The target is a glutaredoxin-like protein from Eumetazoa.

Target sequence: MLLSQKPRLFRQFCSRKFRPVLTLFTKDQCPLCDEAKEALEPYKHRFELQEVDITAPENKVWFERYKYDIPVFHLNGQFLMMHRVNATLLEKHLNRSQ

Starting binder sequence: NPLTLKDAKEAAKEMIEELKKELEKIVGEDAVRAFEKNLEKYAARVRAIERKYDKATSDEEKERLMVKAVNIMRAAFAFALSMINAKLQQ

This is the structural model for those sequences.
Amino acid sequence: MLLSQKPRLFRQFCSRKFRPVLTLFTKDQCPLCDEAKEALEPYKHRFELQEVDITAPENKVWFERYKYDIPVFHLNGQFLMMHRVNATLLEKHLNRSQ
Amino acid sequence: NPLTLKDAKEAAKEMIEELKKELEKIVGEDAVRAFEKNLEKYAARVRAIERKYDKATSDEEKERLMVKAVNIMRAAFAFALSMINAKLQQ
């Protein structure tokens, strides 16, 4: 894993002052995705949102993996939740990174 | 010593190259192409912040802009980590 090979390099990007990255796997015309973004609104100052359009040609891996499950969320590259925002789970993970 | 935007950009370039190597090894060339395409949009956002950073006159404003740029860089890294972690879960 990258961490074991270059710990000094990784350390520059792991400071507590940097917000965790929340990745939203989504597409255009996705009512559940729109609903999820609304549910995220109270927390949006606590993370950096990365939207990944699974229908983009370069994202075929994500389309095949998540086409029936969007919206899907990863936190700092690890699966967190899908379909709906689980506010209790999200708060737990956001509080841990503080 | 405080982290500068220049230092962060150099470190990010090294991290990106390491992530490409891991993506190719663990996931495959298609994952590298997806990562490279995704990087284009984050690079544009970082360049916009860099222009503001170069004009900033206070250390506080420079630090705020550097942190914002690093958060964007970390989003790019998270994209690659997502692919690696998903592959390892199979």
């Amino acid at each position: 894993m990258l961490l074991s090979q270059k710990p000094r390099l990784f350390r520059q990007f792991c400071s507590r002052k940097f917000r965790p990255v929340l990745t939203l796997f989504t597409k255009d015309q996705c009512p559940l995705c729109d609903e999820a973004k609304e549910a995220l609104e109270p927390y949006k100052h606590r993370f950096e949102l990365q939207e990944v359009d699974i229908t983009a040609p370069e994202n075929k891996v994500w389309f095949e993996r998540y086409k029936y499950d969007i919206p899907v969320f990863h936190l700092n590259g690890q699966f967190l939740m899908m379909h709906r925002v689980n506010a209790t789970l999200l708060e737990k993970h956001l509080n841990r990174s503080q | 010593n405080p982290l500068t935007l220049k230092d962060a950009k150099e470190a990010a370039k090294e991290m990106i190259e390491e992530l490409k190597k891991e993506l190719e090894k663990i996931v495959g060339e298609d994952a590298v192409r997806a990562f490279e395409k995704n990087l284009e949009k984050y690079a544009a956002r970082v360049r916009a912040i860099e222009r503001k950073y170069d004009k900033a006159t206070s250390d506080e404003e420079k630090e705020r802009l550097m942190v914002k740029a690093v958060n964007i860089m970390r989003a790019a890294f998270a994209f690659a980590l997502s692919m690696i972690n998903a592959k390892l879960q199979q």

Every structure and binding effect described here is predicted by computation, and none has been measured in a laboratory.

## Trial 1

Q: In the binder's third helix, Phe77 rests on target Phe13, while Ser82 touches target Trp62 and hydrogen-bonds to His74. Do tryptophan in place of Phe77 and asparagine in place of Ser82 strengthen or weaken the modelled complex?

A: They weaken it greatly. Trp77 adds target Phe10, and Asn82 adds Thr23, Phe25 and Gly77, but the first helix shifts its hold on target Leu9. The larger side chains may crowd the interface.

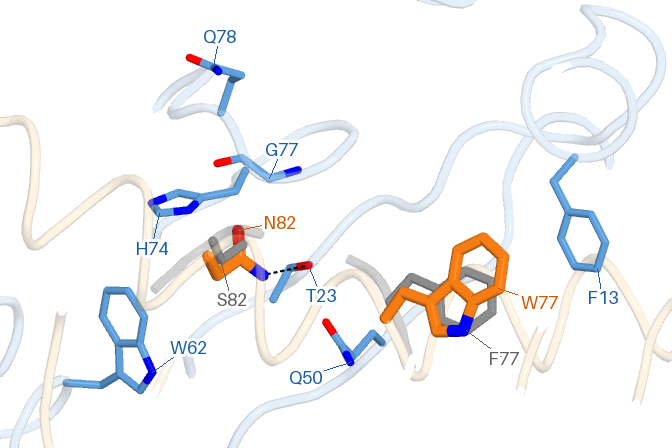
Asn82 and Trp77 near target Phe13, Thr23, Trp62 and His74, with old side chains gray, new ones orange and target residues blue. Dashes in these pictures mark polar contacts in a single prediction; the discussion ignores those that don't recur across predictions.

## Trial 2

Q: First-helix Ala8 grazes target Phe13, Glu18 touches target Leu2, and third-helix Asn85 bonds to the target's Gly77 backbone. Would valine in place of Ala8, alanine in place of Glu18 and histidine in place of Asn85 be expected to raise or lower binding?

A: Lower it sharply, most likely. His85 keeps the bond, Val8 meets target Phe10, and Ala18 loses contact. The binder shifts, perhaps pushed by the added bulk.

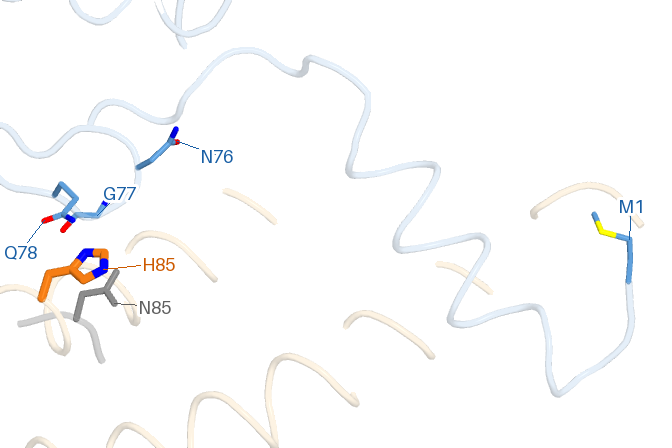
Histidine in place of Asn85, beside target Asn76, Gly77 and Gln78.

## Trial 3

Q: Second-helix Arg45 forms a salt bridge with target Glu48, and Phe77 meets target Phe13. Do tryptophan in place of Arg45 and alanine in place of Phe77 raise predicted binding?

A: They don't; it is about flat, and the parent stays. Neither new residue holds steady contact, so both old contacts seem dispensable, though new hydrogen bonds to target Asn59 and Glu48 may compensate.

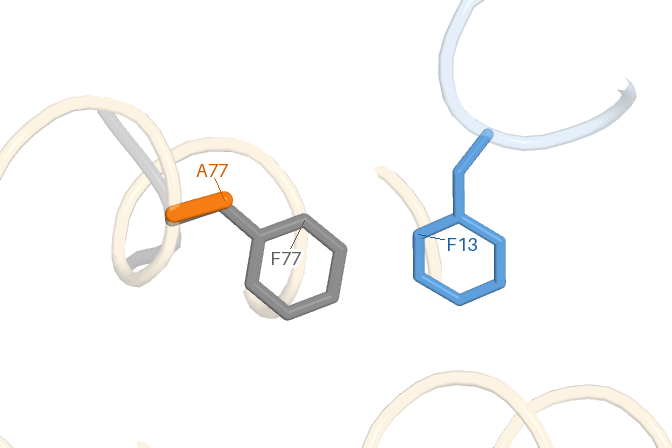
Alanine in place of Phe77, with target Phe13.

## Trial 4

Q: Glu14 touches target Leu9, second-helix Lys41 has no steady partner, and Arg45 pairs with target Glu48. Do lysine in place of Glu14, glycine in place of Lys41 and isoleucine in place of Arg45 hurt predicted binding?

A: Yes, it suffers badly. The binder docks differently, with Lys14 still on target Leu9, Gly41 at Trp62 and Ile45 on Val52. Glycine may loosen the helix, but its effect is not isolated.

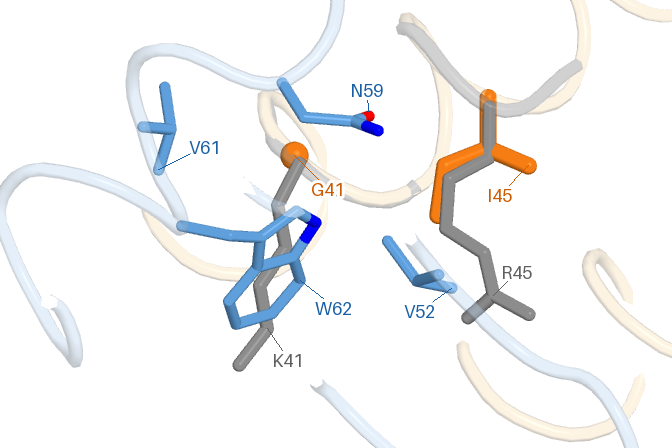
Ile45 and Gly41 near target Val52 and Trp62, with the old binder laid onto the new pose.

## Trial 5

Q: Ala12 brushes target Phe13. In the third helix, Val70 lies against target Phe13 and Phe18, and Met83 against Trp62. Are serine in place of Ala12, lysine in place of Val70 and valine in place of Met83 likely to strengthen binding?

A: No, they probably weaken it greatly. Ser12 still only brushes target Phe13, Lys70 keeps just Phe18, and Val83 scarcely reaches Trp62. Thinner nonpolar cover on these rings is a plausible cause.

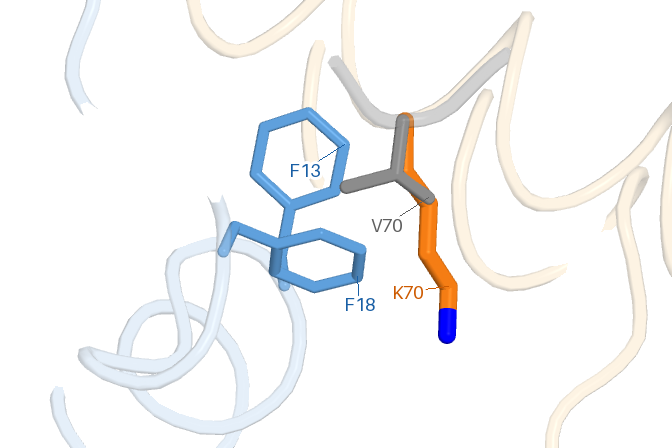
Lysine in place of Val70, with target Phe13 and Phe18.

## Trial 6

Q: Phe77 touches target Phe13, Phe79 covers target Val52 and Trp62, and Gln89 has no steady partner. Do tyrosine in place of Phe77, arginine in place of Phe79 and valine in place of Gln89 tend to improve or spoil predicted binding?

A: They spoil it severely. Tyr77 moves to target Met1, and Val89 grazes Arg65. Arg79 keeps target Val52 and bonds to Asn59 but leaves Trp62, probably a poor exchange for aromatic packing.

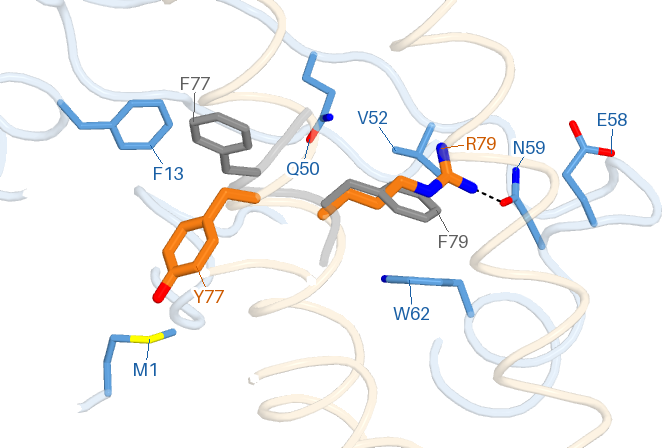
Arg79 and Tyr77 with target Met1, Phe13, Val52, Asn59 and Trp62.

## Trial 7

Q: Val70 sits on target Phe13 and Phe18, and Ala78 on Val21 in a target strand. Do lysine in place of Val70 and glycine in place of Ala78 strengthen or weaken the modelled complex?

A: They weaken it greatly. Lys70 touches both rings this time, but its charge may suit them poorly. Gly78 loses target Val21 and may also destabilize the helix.

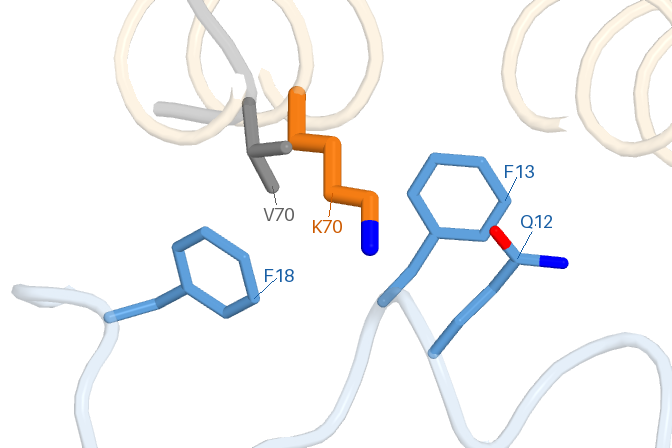
Lysine in place of Val70, with target Gln12, Phe13 and Phe18.

## Trial 8

Q: Third-helix Glu63 pairs with target Lys17, and Met83 touches Trp62. Arg74 lies along target Phe13 and Phe18, bonding to the backbone of Phe13 and Arg19. Would glutamine in place of Glu63, glycine in place of Arg74 and valine in place of Met83 be expected to raise or lower binding?

A: Lower it sharply, most likely. Val83 keeps target Trp62, but the salt bridge and Arg74's bonds vanish, and the binder shifts. The arginine may have been an anchor.

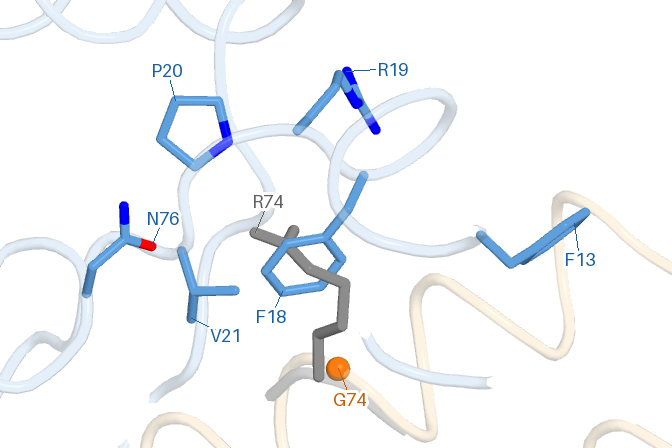
Glycine in place of Arg74, with target Phe13, Phe18, Arg19 and Val21.

## Trial 9

Q: Ala75 touches target Val21 and bonds through its backbone to Gln50. Phe77 meets target Phe13, and Ser82 bonds to target His74. Do valine in place of Ala75, histidine in place of Phe77 and alanine in place of Ser82 raise predicted binding?

A: They don't; they lower it. Val75 packs against target Val21 and Gln50, His77 turns to Phe10, and Ala82 touches Trp62 and Gly77. Losing the hydrogen bonds at 75 and 82 may explain the drop.

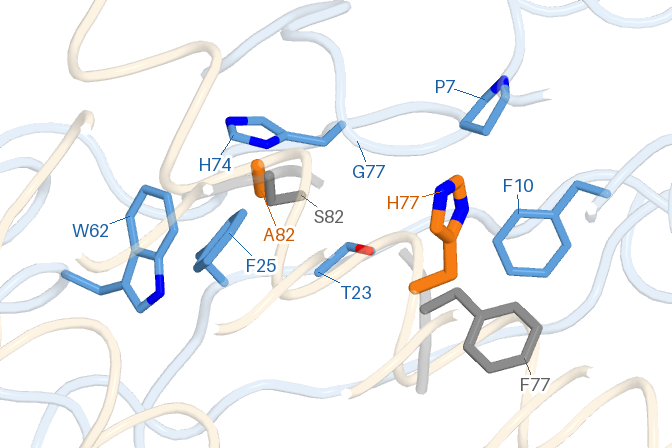
Ala82 and His77 with target Phe10, Trp62, His74 and Gly77.

## Trial 10

Q: Arg74 grips the target's backbone, Phe77 touches target Phe13, and Ser82 bonds to target His74. Do tyrosine in place of Arg74, aspartate in place of Phe77 and threonine in place of Ser82 hurt predicted binding?

A: Yes, severely. No reliable arrangement emerges, so the new contacts are unknown. Tyrosine may be unable to reproduce arginine's backbone bonds.

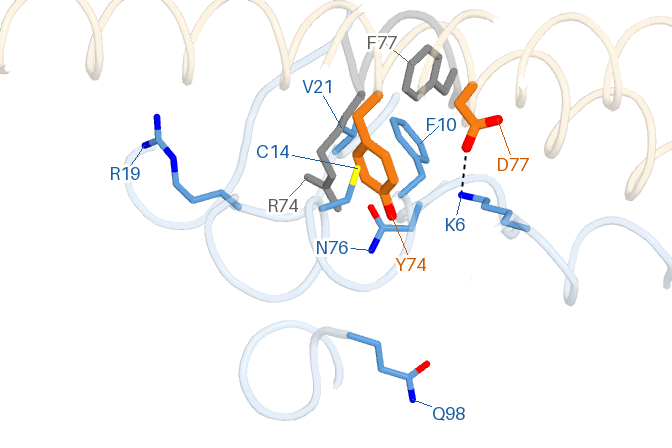
Tyr74 and Asp77 with target Phe10, Arg19 and Val21.

## Trial 11

Q: Third-helix Asn71 bonds to the target's Arg19 backbone and touches Glu48. Ser82 meets target Trp62 and His74, while Gln89 is free. Are serine in place of Asn71, threonine in place of Ser82 and glutamate in place of Gln89 likely to strengthen binding?

A: No, they probably weaken it greatly, and the docking is again uncertain. Threonine at 82 is shared with the previous trial, hinting that branching fits poorly there, though it never appears alone.

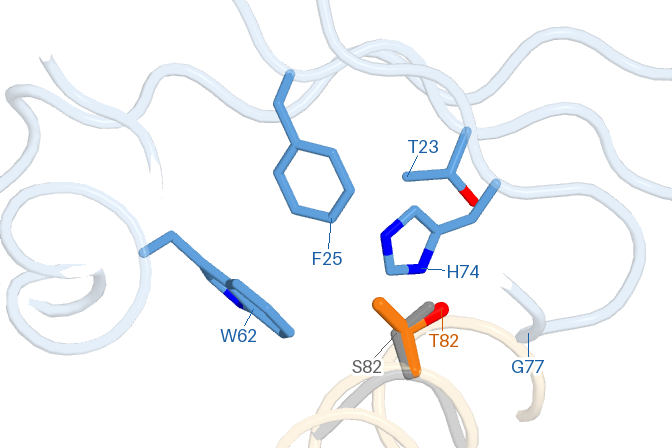
Threonine in place of Ser82, with target Thr23, Trp62 and His74.

## Trial 12

Q: Second-helix Val32 has no steady target contact. Asn85 bonds to target Gly77, and Ala86 nestles against target Trp62 and Arg65. Do alanine in place of Val32, alanine in place of Asn85 and glutamate in place of Ala86 tend to improve or spoil predicted binding?

A: They spoil it badly, although Glu86 gains a salt bridge with target Arg65. Backbone-mediated bonds at 85 and 86 disappear, which may outweigh it, and Ala32 could weaken the binder's own packing.

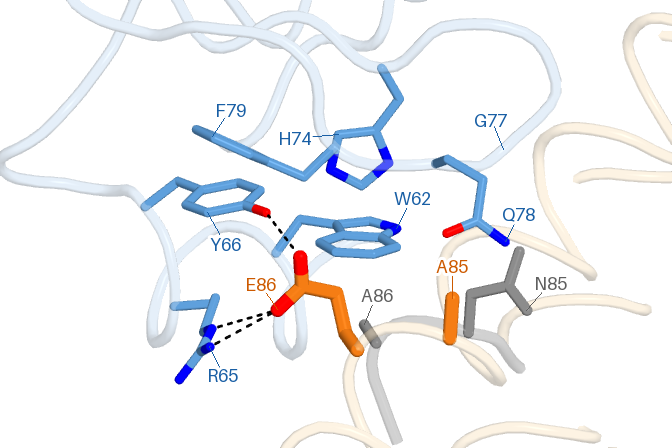
Glu86 and Ala85 with target Trp62, Arg65 and Gly77.

## Trial 13

Q: Arg45 and Asn71 both meet target Glu48, and Ala75 lies by target Val21 and Gln50. Do leucine in place of Arg45, phenylalanine in place of Asn71 and glutamate in place of Ala75 strengthen or weaken the modelled complex?

A: They weaken it greatly, leaving no trustworthy placement. Conceivably, target Glu48 loses its polar partners while gaining a repelling neighbor.

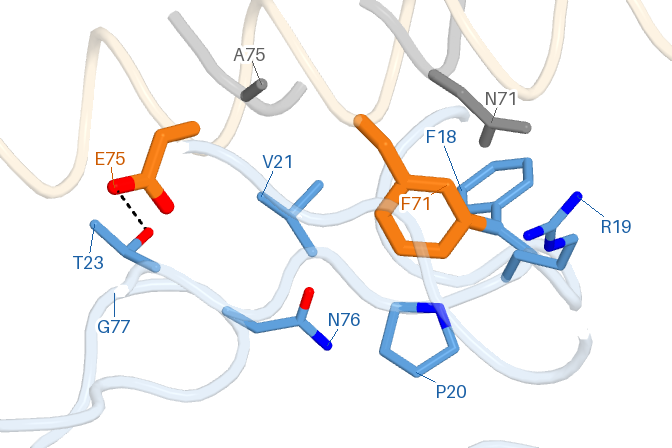
Phe71 and Glu75 with target Phe18, Arg19 and Val21.

## Trial 14

Q: First-helix Ala11 touches target Phe13, Glu24 has no steady target contact, and Ala75 meets target Val21 and Gln50. Would isoleucine in place of Ala11, lysine in place of Glu24 and lysine in place of Ala75 be expected to raise or lower binding?

A: Raise it, most likely, and all three pass into the new parent. Ile11 spans target Leu9, Phe10 and Phe13. Lys75 extends along target Val21, Glu48 and Gln50 and bonds to the Leu49 backbone, while Lys24 stays clear. Fuller nonpolar packing and the added bond could both contribute.

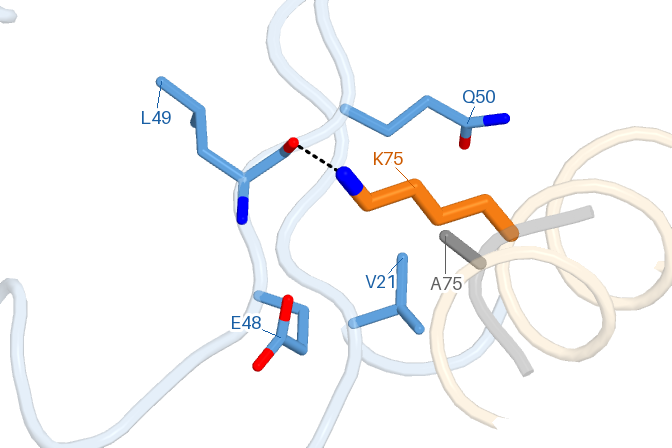
Lysine in place of Ala75, with target Val21, Glu48, Leu49 and Gln50.

## Trial 15

Q: First-helix Glu22 has no steady target contact, and Met83 rests on target Trp62. Do leucine in place of Glu22 and leucine in place of Met83 raise predicted binding?

A: They do, and both are carried forward into the parent. Leu83 covers target Val61 as well as Trp62, apparently fitting this nonpolar helix surface better. Leu22 stays off the target, though it might help indirectly.

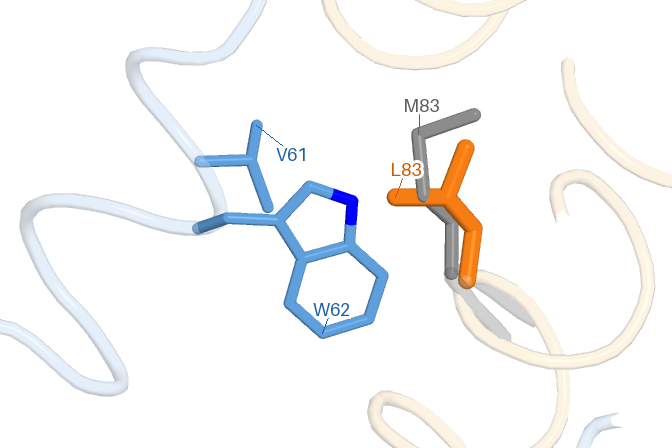
Leucine in place of Met83, with target Val61 and Trp62.

## Trial 16

Q: Glu10 pairs with target Lys6, Ala78 touches Val21, and Phe79 covers Val52 and Trp62. Do aspartate in place of Glu10, aspartate in place of Ala78 and valine in place of Phe79 hurt predicted binding?

A: Yes, it suffers badly. Asp10 loses the salt bridge, and Val79 only skims target Gln50 and Trp62. Asp78 bonds to target Thr23 and Gly77, but burying its charge may cost more than those bonds return.

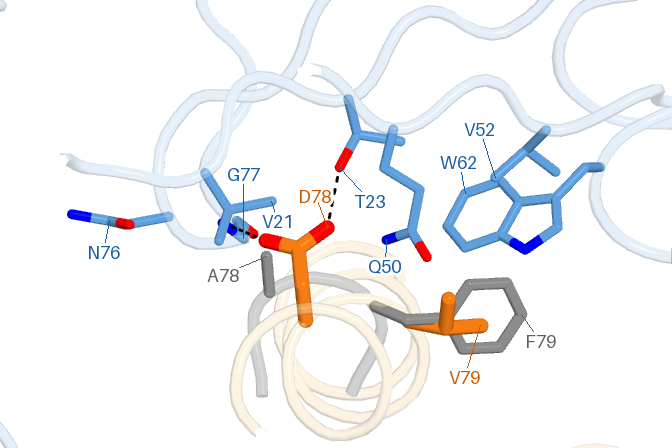
Asp78 and Val79 with target Val21, Thr23, Val52, Trp62 and Gly77.

## Trial 17

Q: Ile11 spans target Leu9, Phe10 and Phe13, and Ala78 touches Val21. Are alanine in place of Ile11 and glutamate in place of Ala78 likely to strengthen binding?

A: No, they probably weaken it greatly. Ala11 retains only target Phe10. Glu78 reaches target Asn76 and the Gly77 backbone, but again sets a charge against nonpolar Val21. Either substitution could be costly.

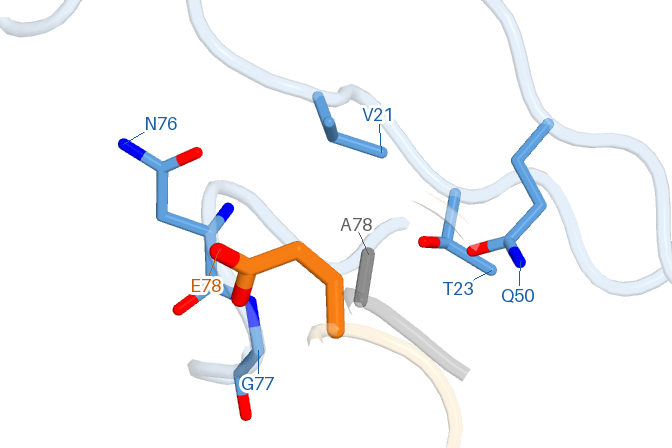
Glutamate in place of Ala78, with target Val21, Asn76 and Gly77.

## Trial 18

Q: Pro2, in the binder's opening loop, grazes target Gln12. Arg74 lies on target Phe18 and Val21 and bonds to the Arg19 backbone. Do valine in place of Pro2 and aspartate in place of Arg74 tend to improve or spoil predicted binding?

A: They spoil it severely, with no dependable docking. Aspartate is the likelier cause, since it is short and cannot donate hydrogen bonds as arginine does.

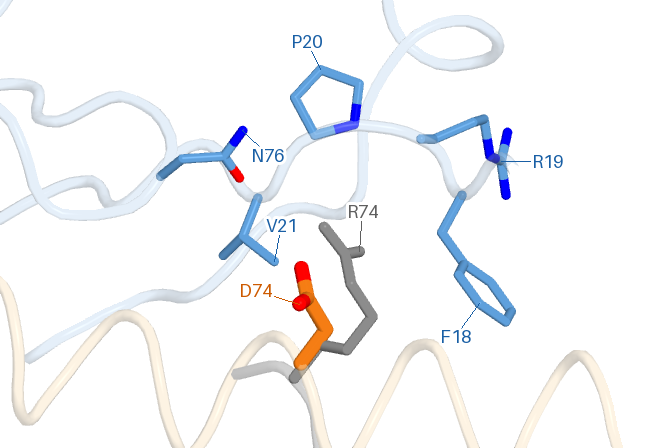
Aspartate in place of Arg74 near target Phe18, Arg19 and Val21, with the variant laid onto the parent's pose.

## Trial 19

Q: Ile11 covers target Leu9, Phe10 and Phe13, Lys75 bonds to target Leu49, and Leu83 touches Val61 and Trp62. Do arginine in place of Ile11, alanine in place of Lys75 and phenylalanine in place of Leu83 strengthen or weaken the modelled complex?

A: They weaken it. Arg11 trades target Phe10 for Gln12, Ala75 loses the Leu49 bond, and Phe83 keeps the same partners. The changes at 11 and 75 seem the likelier causes.

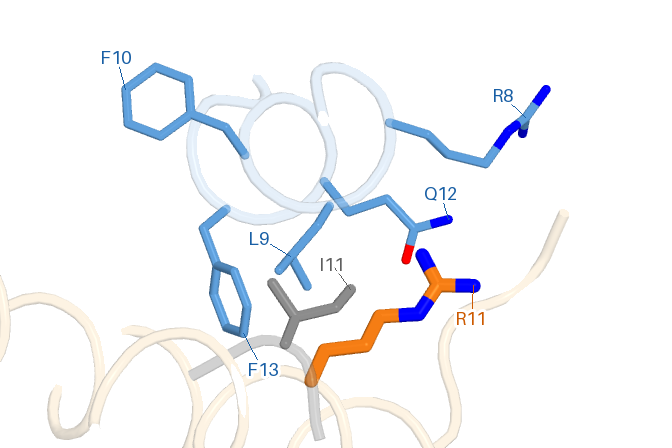
Arginine in place of Ile11, with target Leu9, Phe10, Gln12 and Phe13.

## What the predictions favor

The best design comes from trial 15, carrying Ile11, Leu22, Lys24, Lys75 and Leu83. Its interface is confidently modelled, and it is predicted to bind better than the starting binder.

Final binder sequence: NPLTLKDAKEIAKEMIEELKKLLKKIVGEDAVRAFEKNLEKYAARVRAIERKYDKATSDEEKERLMVKAVNIMRKAFAFALSLINAKLQQ

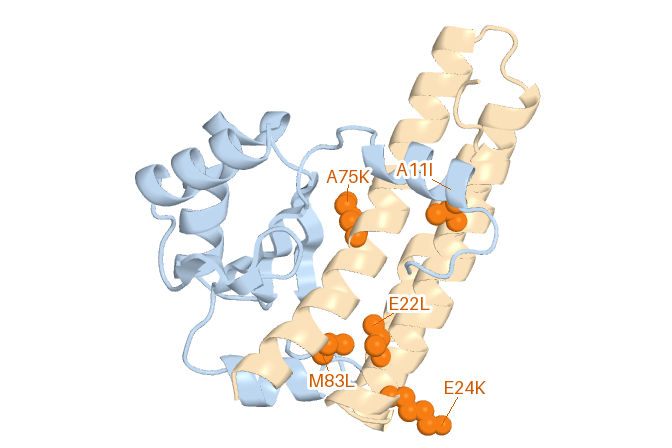
The final complex, with the target pale blue, the binder pale orange and side chains that differ from the start as orange spheres.

Substitutions always came in groups, so preferences at single positions are inferences. The predictions favor nonpolar cover on the target's exposed hydrophobic residues: binder Ile11 over target Leu9, Phe10 and Phe13, Val70 against Phe13 and Phe18, Phe79 over Val52 and Trp62, and Leu83 on Val61 and Trp62.

They also favor long, positively charged side chains that reach the target's backbone, with binder Arg74 bonding to Arg19 and Lys75 to Leu49. Binder Asn71, Ser82 and Asn85 supply compact hydrogen-bonding partners for target Glu48, His74 and Gly77, respectively, while alanine suits binder positions 78 and 86. Arg45 and Phe77 appear less essential.

The predictions argue against glycine in the binder's helices, acids at 74, 75 or 78, lysine at 70, valine at 79 or 83, and extra bulk at 82. A new hydrogen bond or salt bridge is not expected to be enough when it costs close packing or an existing bond to the target's backbone.